Student: What chemical problem does this site on a bacterial HicA-family toxin, from an addiction module, pose?

Tutor: A helix rich in phenylalanine and leucine offers a greasy surface flanked by basic residues. A binder must cover the hydrocarbon while accommodating the polar edges. All structures here are computed, and every change in binding is a prediction rather than a measurement.

Student: The target sequence is: MTVPGRHGVNKQEAVSCHSAVTRFLARLFCVFLWKNRSKKSAGIIKKLKSDGWFLVHVVGLHHQFKHATKAGKVTVPHPKKDLPLPTVRSIFKQAGL

Our first parent sequence, an 89-residue helical minibinder, is: DPVAELERLVADESLSFRTQMRRGIEILRDMLRREGVSESNIQLGLKWIKRRMKRFQRENPDASDDEIRAFSEKHAIDTERYLRYLKNQ

Structure prediction before any mutation:
């Protein structure tokens, strides 16, 4: 029979070894990179600008950005040395990133 | 299960990030030894991993969650292939 694990278990014969070590590595790398990611508002703004967002308005700490082709506004509290990760995720979600 | 052990390790708020990663690397070394990878090839693999991780961080200092996930998955696949190549030398 078909080794039913060809693709259901990711198909090619490296499934068992590939799955275990590769899954561990993927998670280890993800955790490392996620925890070492910059949380500074300046870095967030740099990323937004590289994606084509430009500053249009500032009210207090709230810096508001727009994009030529993407709908809506993205707001970044700035300056901040260490934004909470939920806030960073929300900013990137609003930007489509 | 090594992945479950890693998740428990990462969730342990009593440990510093440095300690969590050091112990994660220890788990990886043990996994590779059990797969028959020599210590010299484990060291080569870890160097290869580190170099590519540092490059990604330098080029993408504020990578999104999706970018980190995509790189991590691709890099993990490439790393496993490299380690298998080294083992079959």
């Amino acid at each position: 029979m078909t080794v039913p694990g060809r693709h259901g278990v990711n198909k090619q014969e490296a499934v068992s070894c590939h799955s275990a070590v590769t899954r561990f590595l993927a998670r280890l790398f993800c955790v490392f990179l996620w925890k070492n990611r910059s949380k500074k508002s300046a870095g967030i703004i740099k990323k937004l600008k590289s994606d084509g967002w430009f500053l249009v308005h500032v009210v207090g700490l709230h810096h508001q950005f727009k994009h030529a082709t993407k709908a809506g506004k993205v707001t970044v509290p700035h300056p901040k040395k260490d934004l909470p990760l939920p806030t960073v995720r929300s900013i990137f979600k609003q930007a489509g990133l | 299960d090594p992945v479950a052990e890693l998740e428990r390790l990462v969730a342990d708020e009593s440990l510093s990030f440095r300690t969590q990663m050091r112990r994660g690397i220890e788990i990886l070394r043990d996994m590779l030894r059990r797969e028959g990878v020599s210590e010299s090839n484990i060291q080569l693999g870890l160097k290869w991993i580190k170099r590519r991780m540092k490059r990604f961080q330098r080029e993408n200092p504020d990578a999104s969650d999706d970018e980190i996930r995509a790189f991590s998955e691709k890099h993990a696949i490439d790393t496993e292939r490299y380690l298998r190549y080294l083992k079959n030398q």

What does M21I/M31Y, in the binder's second helix, do?

Tutor: It is predicted to be tolerated, with little change, so the parent stays. I21 keeps methionine's contact with target F32 and adds L28, while Y31 gives up target V21 and F24. Gain and loss may cancel.

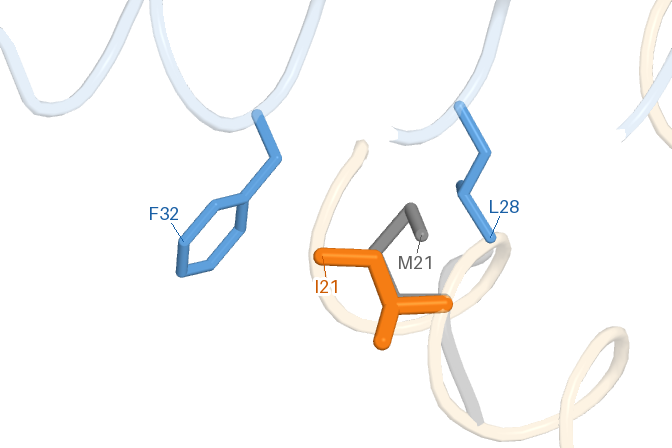
M21I beside target L28 and F32, with the old side chain gray, the new one orange and target residues blue. In every panel, a dashed line is a polar contact in that particular model; the discussion ignores those that don't recur across predictions.

Student: And L32R/I49L, in helices two and three?

Tutor: Predicted binding is weaker. Position 32 has no steady target contact either way, and L49 meets target F29 as isoleucine does. Binder M31 loses target V21 and E80 gains a hydrogen bond to target S19, but the cause is unclear.

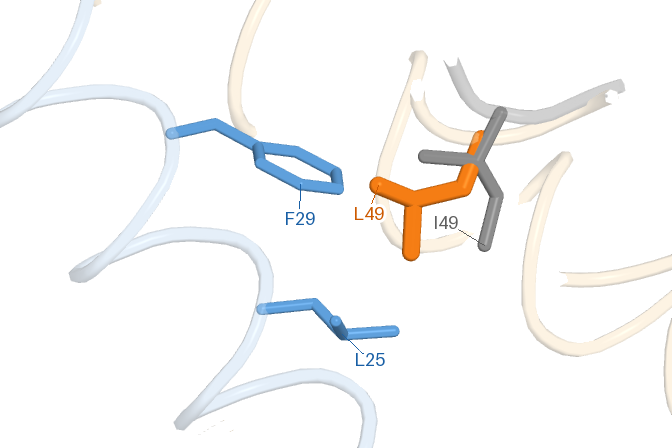
I49L with target L25 and F29.

Student: What about D65E/A76V, both in helix four?

Tutor: This mutant is predicted to bind far better and becomes the parent sequence. The pose shifts, and position 65 trades a salt bridge with target R37 for one with R89. V76 loses target T22 but stays against L25, A26 and F29, where its extra methyl groups plausibly fill space. Neither substitution can take sole credit.

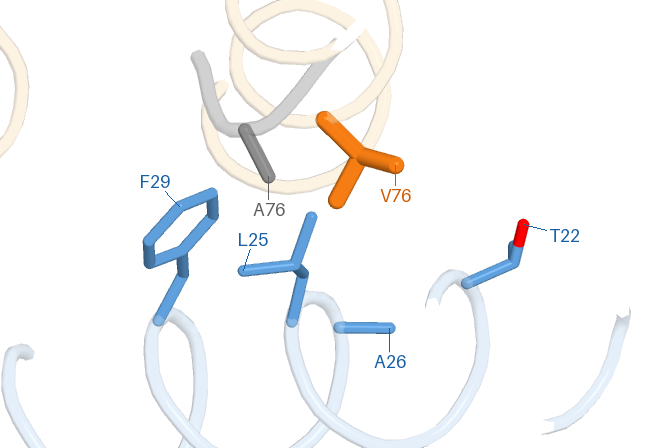
A76V with target T22, L25, A26 and F29.

Student: How does S72F/H75G, in the same helix, fare?

Tutor: It is predicted to be severely damaging, and no reliable pose emerges. In the parent, both residues touch target F29, and S72 hydrogen-bonds to the backbone of target C30. Phenylalanine cannot make that side-chain bond and glycine tends to destabilize helices, so either could be responsible.

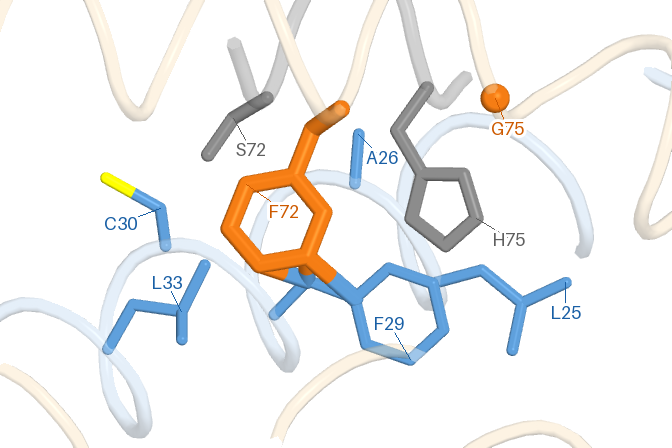
S72F/H75G with target L25, A26, F29, C30 and L33.

Student: What happens with G24V/F71I, in helices two and four?

Tutor: The pair is predicted to impair binding. V24 rests against target F24, which glycine only grazes, but I71 largely loses the phenylalanine's contact with target L33. The pose also shifts, possibly to accommodate valine.

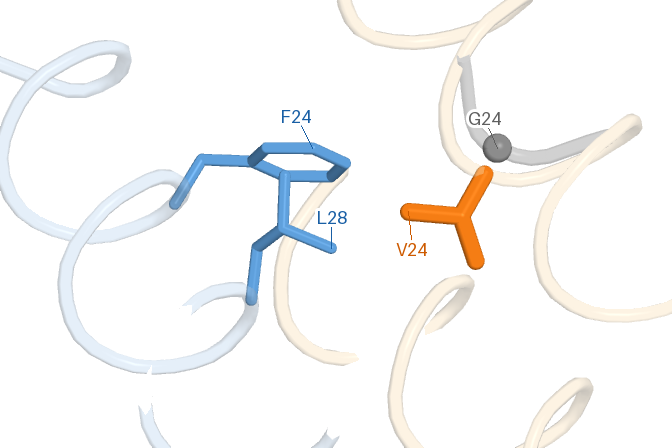
G24V with target F24 and L28.

Student: And M53L/D66N, in helices three and four?

Tutor: This is predicted to improve binding, and both substitutions carry forward. L53 covers the same target F29, F32 and L33 as methionine, with a less flexible side chain. N66 keeps touching target L97 and adds a hydrogen bond to the backbone of G96. Unlike aspartate, its amide can donate such a bond, which may help.

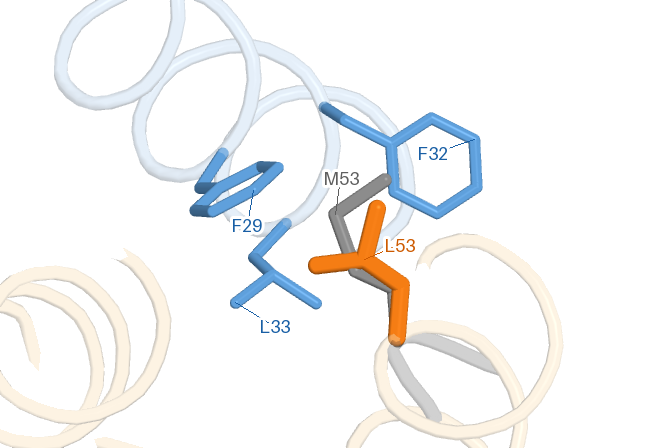
M53L with target F29, F32 and L33.

Student: What does F17L/Q20N do in helix two?

Tutor: Predicted binding is essentially unchanged, so the parent stands. Binder F17 touches target L28, V31, F32 and K35, whereas leucine keeps only K35; position 20 is marginal either way. Binder P2 and V3 settle against target F24, perhaps compensating.

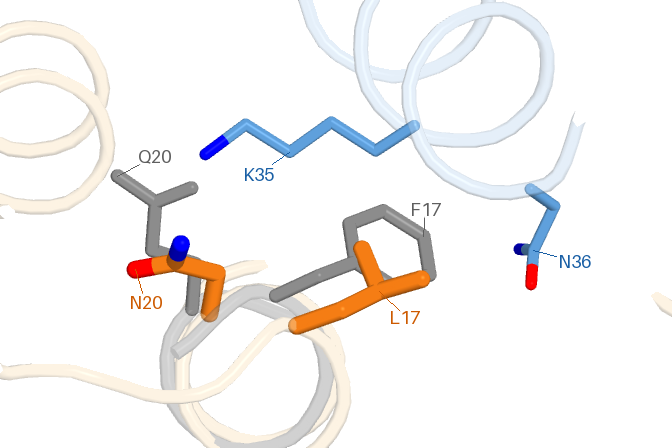
F17L/Q20N with target K35 and N36.

Student: How about L53Y/R81W, in helices three and four?

Tutor: This mutant is predicted to bind much worse. Y53 retains leucine's partners, and W81 reaches target P4, G5 and R6, where arginine has no steady contact. However, the pose shifts, N66 loses its hydrogen bond and S72 leaves target F29. The added bulk may disturb the fit.

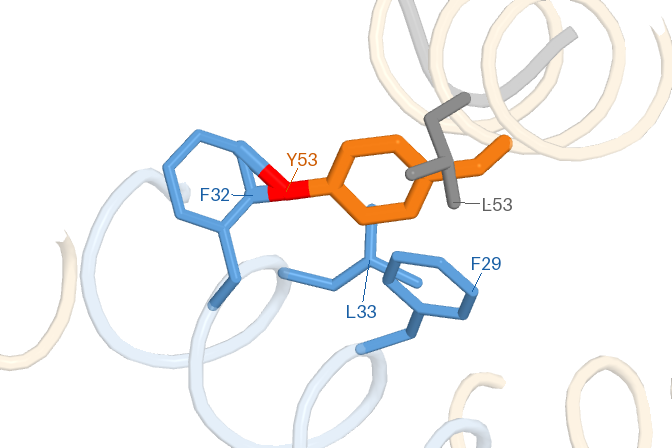
L53Y with target F29, F32 and L33.

Student: And L28E/Q57A, in helices two and three?

Tutor: Predicted binding is far weaker. Alanine removes Q57's hydrogen bond to the backbone of target N36. Position 28 only brushes target V21 before and after, but a carboxylate in such greasy surroundings could be costly, perhaps for the binder's own fold too.

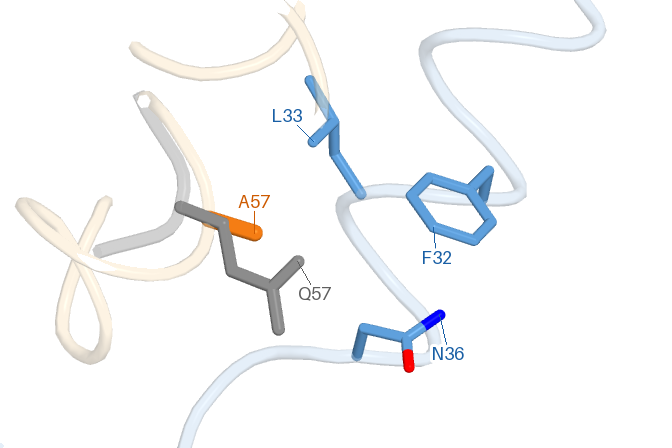
Q57A with target F32, L33 and N36.

Student: What about A63L/R84E, in a loop and helix four?

Tutor: It is predicted to be damaging. Position 63 keeps its backbone hydrogen bond to target R37, so leucine adds no partner. E84 loses arginine's faint contacts with target Q12 and V15. Binder E65 also loses some contact with target R89, though these changes offer no clear explanation.

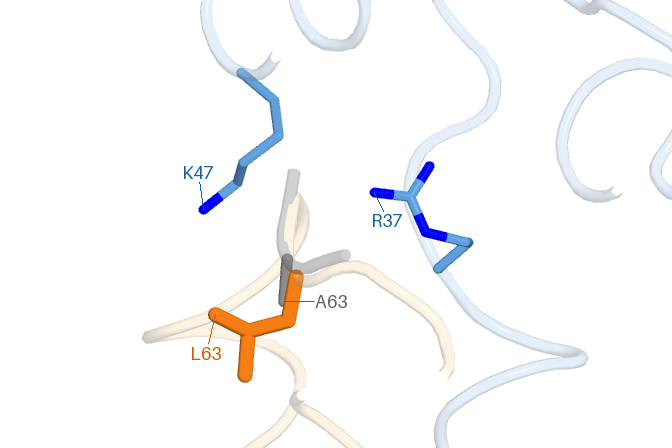
A63L with target R37 and K47.

Student: How does Q20Y/E35W, in helix two, compare?

Tutor: It is predicted to be neutral, and is not kept. Y20 lies against target L28 and V31, and W35 reaches target C17, where the old residues contribute little. Meanwhile the pose shifts and helix one exchanges partners. Extra contacts need not mean stronger predicted binding.

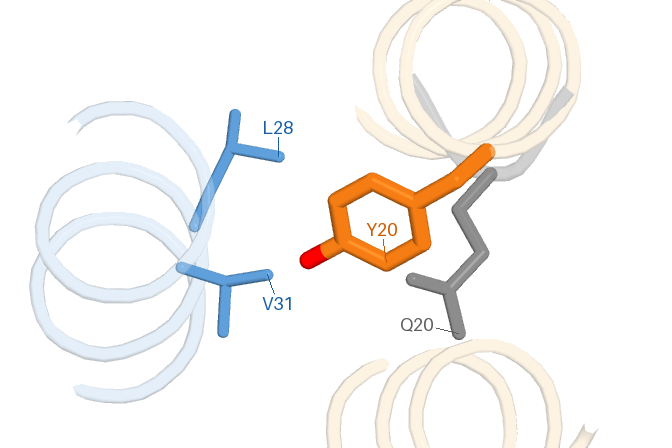
Q20Y with target L28 and V31.

Student: And E7A/G24V, in helices one and two?

Tutor: This mutant is predicted to bind worse. A7 touches target F24 but forfeits glutamate's salt bridge with target R23. V24 meets target L25 and L28, while binder T79 loses target L25. Both G24V mutants fall behind, hinting that space is tight there, although neither isolates it.

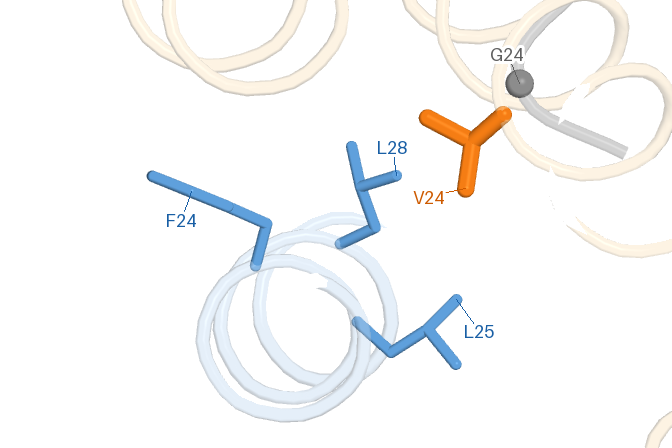
G24V with target F24, L25 and L28.

Student: What does F17L/L53A, in helices two and three, give?

Tutor: It is predicted to impair binding greatly. L17 keeps target V31 and F32 but loses L28 and K35. A53 holds target F29 while losing F32 and L33. Since F17L is tolerated alongside Q20N, the likelier culprit is alanine leaving that hydrophobic patch underfilled.

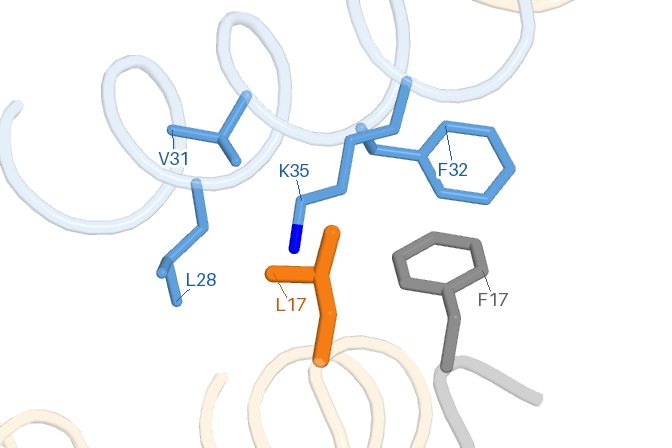
F17L with target L28, V31, F32 and K35.

Student: And D62E/T79L, in the loop and helix four?

Tutor: Much weaker binding is predicted. Position 62 still touches target G43 and makes a backbone hydrogen bond to R37, and position 79 still meets target L25. Binder V3 loses target H18 and S72 loses some contact with target C30, but that hardly explains so large a drop.

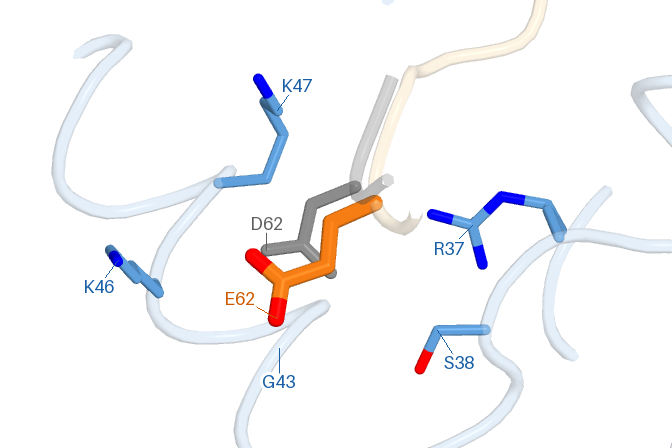
D62E with target R37, S38, G43, K46 and K47.

Student: What about Q57L/S72M, in helices three and four?

Tutor: The pair is predicted to be highly damaging, with no trustworthy pose to inspect. Hydrophobic side chains replace two that hydrogen-bond to the target backbone, at N36 and C30. Every mutant altering Q57 or S72 fares badly, suggesting these bonds matter, though each carries another substitution.

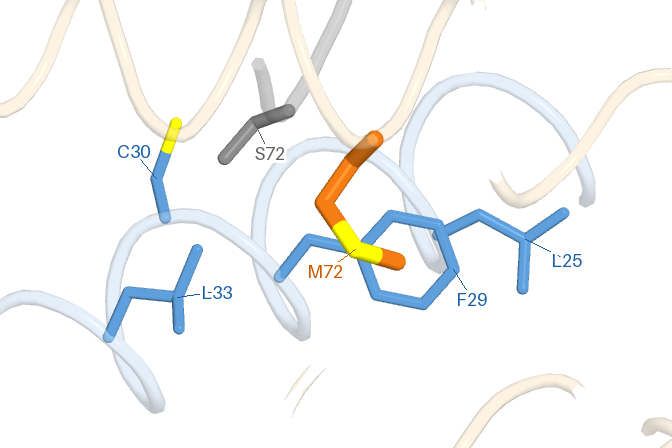
S72M laid onto the parent's pose, with target L25, F29, C30 and L33.

Student: And G45A/E65A, in helices three and four?

Tutor: This is predicted to be advantageous, and it becomes the parent sequence. A65 gives up the salt bridge with target R89, keeps touching W34 and, in a shifted pose, forms a backbone-to-backbone hydrogen bond with L97. A smaller side chain may let the chains approach. Position 45 has no steady target contact either way, but alanine could stabilize its helix.

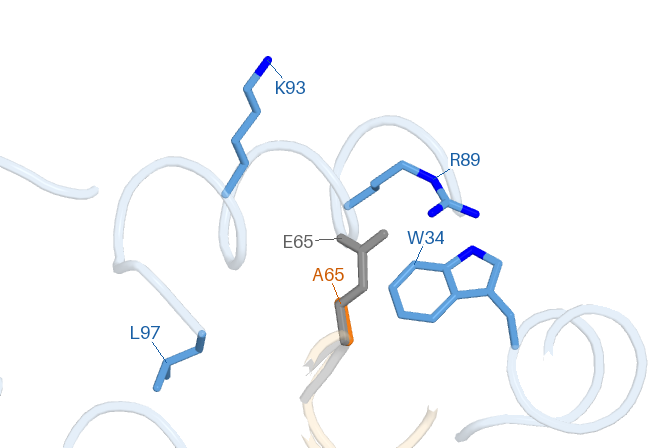
E65A with target W34, R89, K93 and L97.

Student: Which design is best overall?

Tutor: That one, carrying G45A/M53L/D65A/D66N/A76V relative to the start. It is predicted to bind far better than the starting design, with a confidently modelled interface.

Its sequence is: DPVAELERLVADESLSFRTQMRRGIEILRDMLRREGVSESNIQLALKWIKRRLKRFQRENPDASANEIRAFSEKHVIDTERYLRYLKNQ

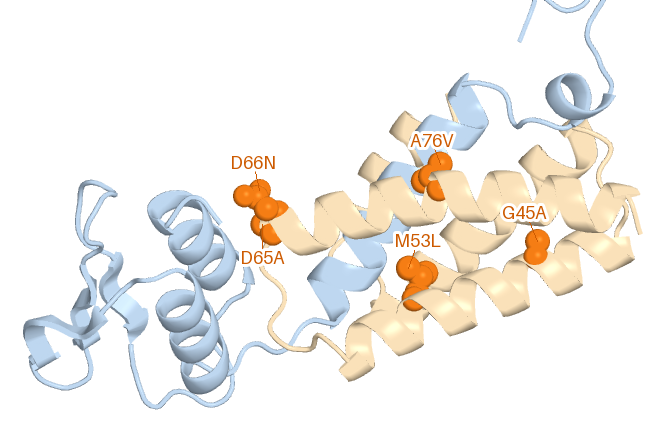
The final complex, with the target pale blue, the binder pale orange and side chains that differ from the start as orange spheres.

Student: So what does this target want from a binder?

Tutor: The predictions favor well-fitted hydrophobic cover along its helix. Binder L6, L28 and M31 surround target F24; V76 sits against target L25, A26 and F29; L53 spans target F29, F32 and L33; and F71 adds cover for target L33.

They also favor polar groups that meet the target backbone: small S72 at target C30, and the amides Q57 and N66 at target N36 and G96. The binder's own backbone at 61 to 63 hydrogen-bonds with target R37 and S38. At the edges, binder E7 and E67 pair with target R27 and K47, while position 65 needs no charge.

With the caution that all substitutions come in pairs, the predictions argue against bulk at binder positions 24 and 72, alanine or tyrosine at 53, charge at 28, leucine at 79, and removing the amide at 57.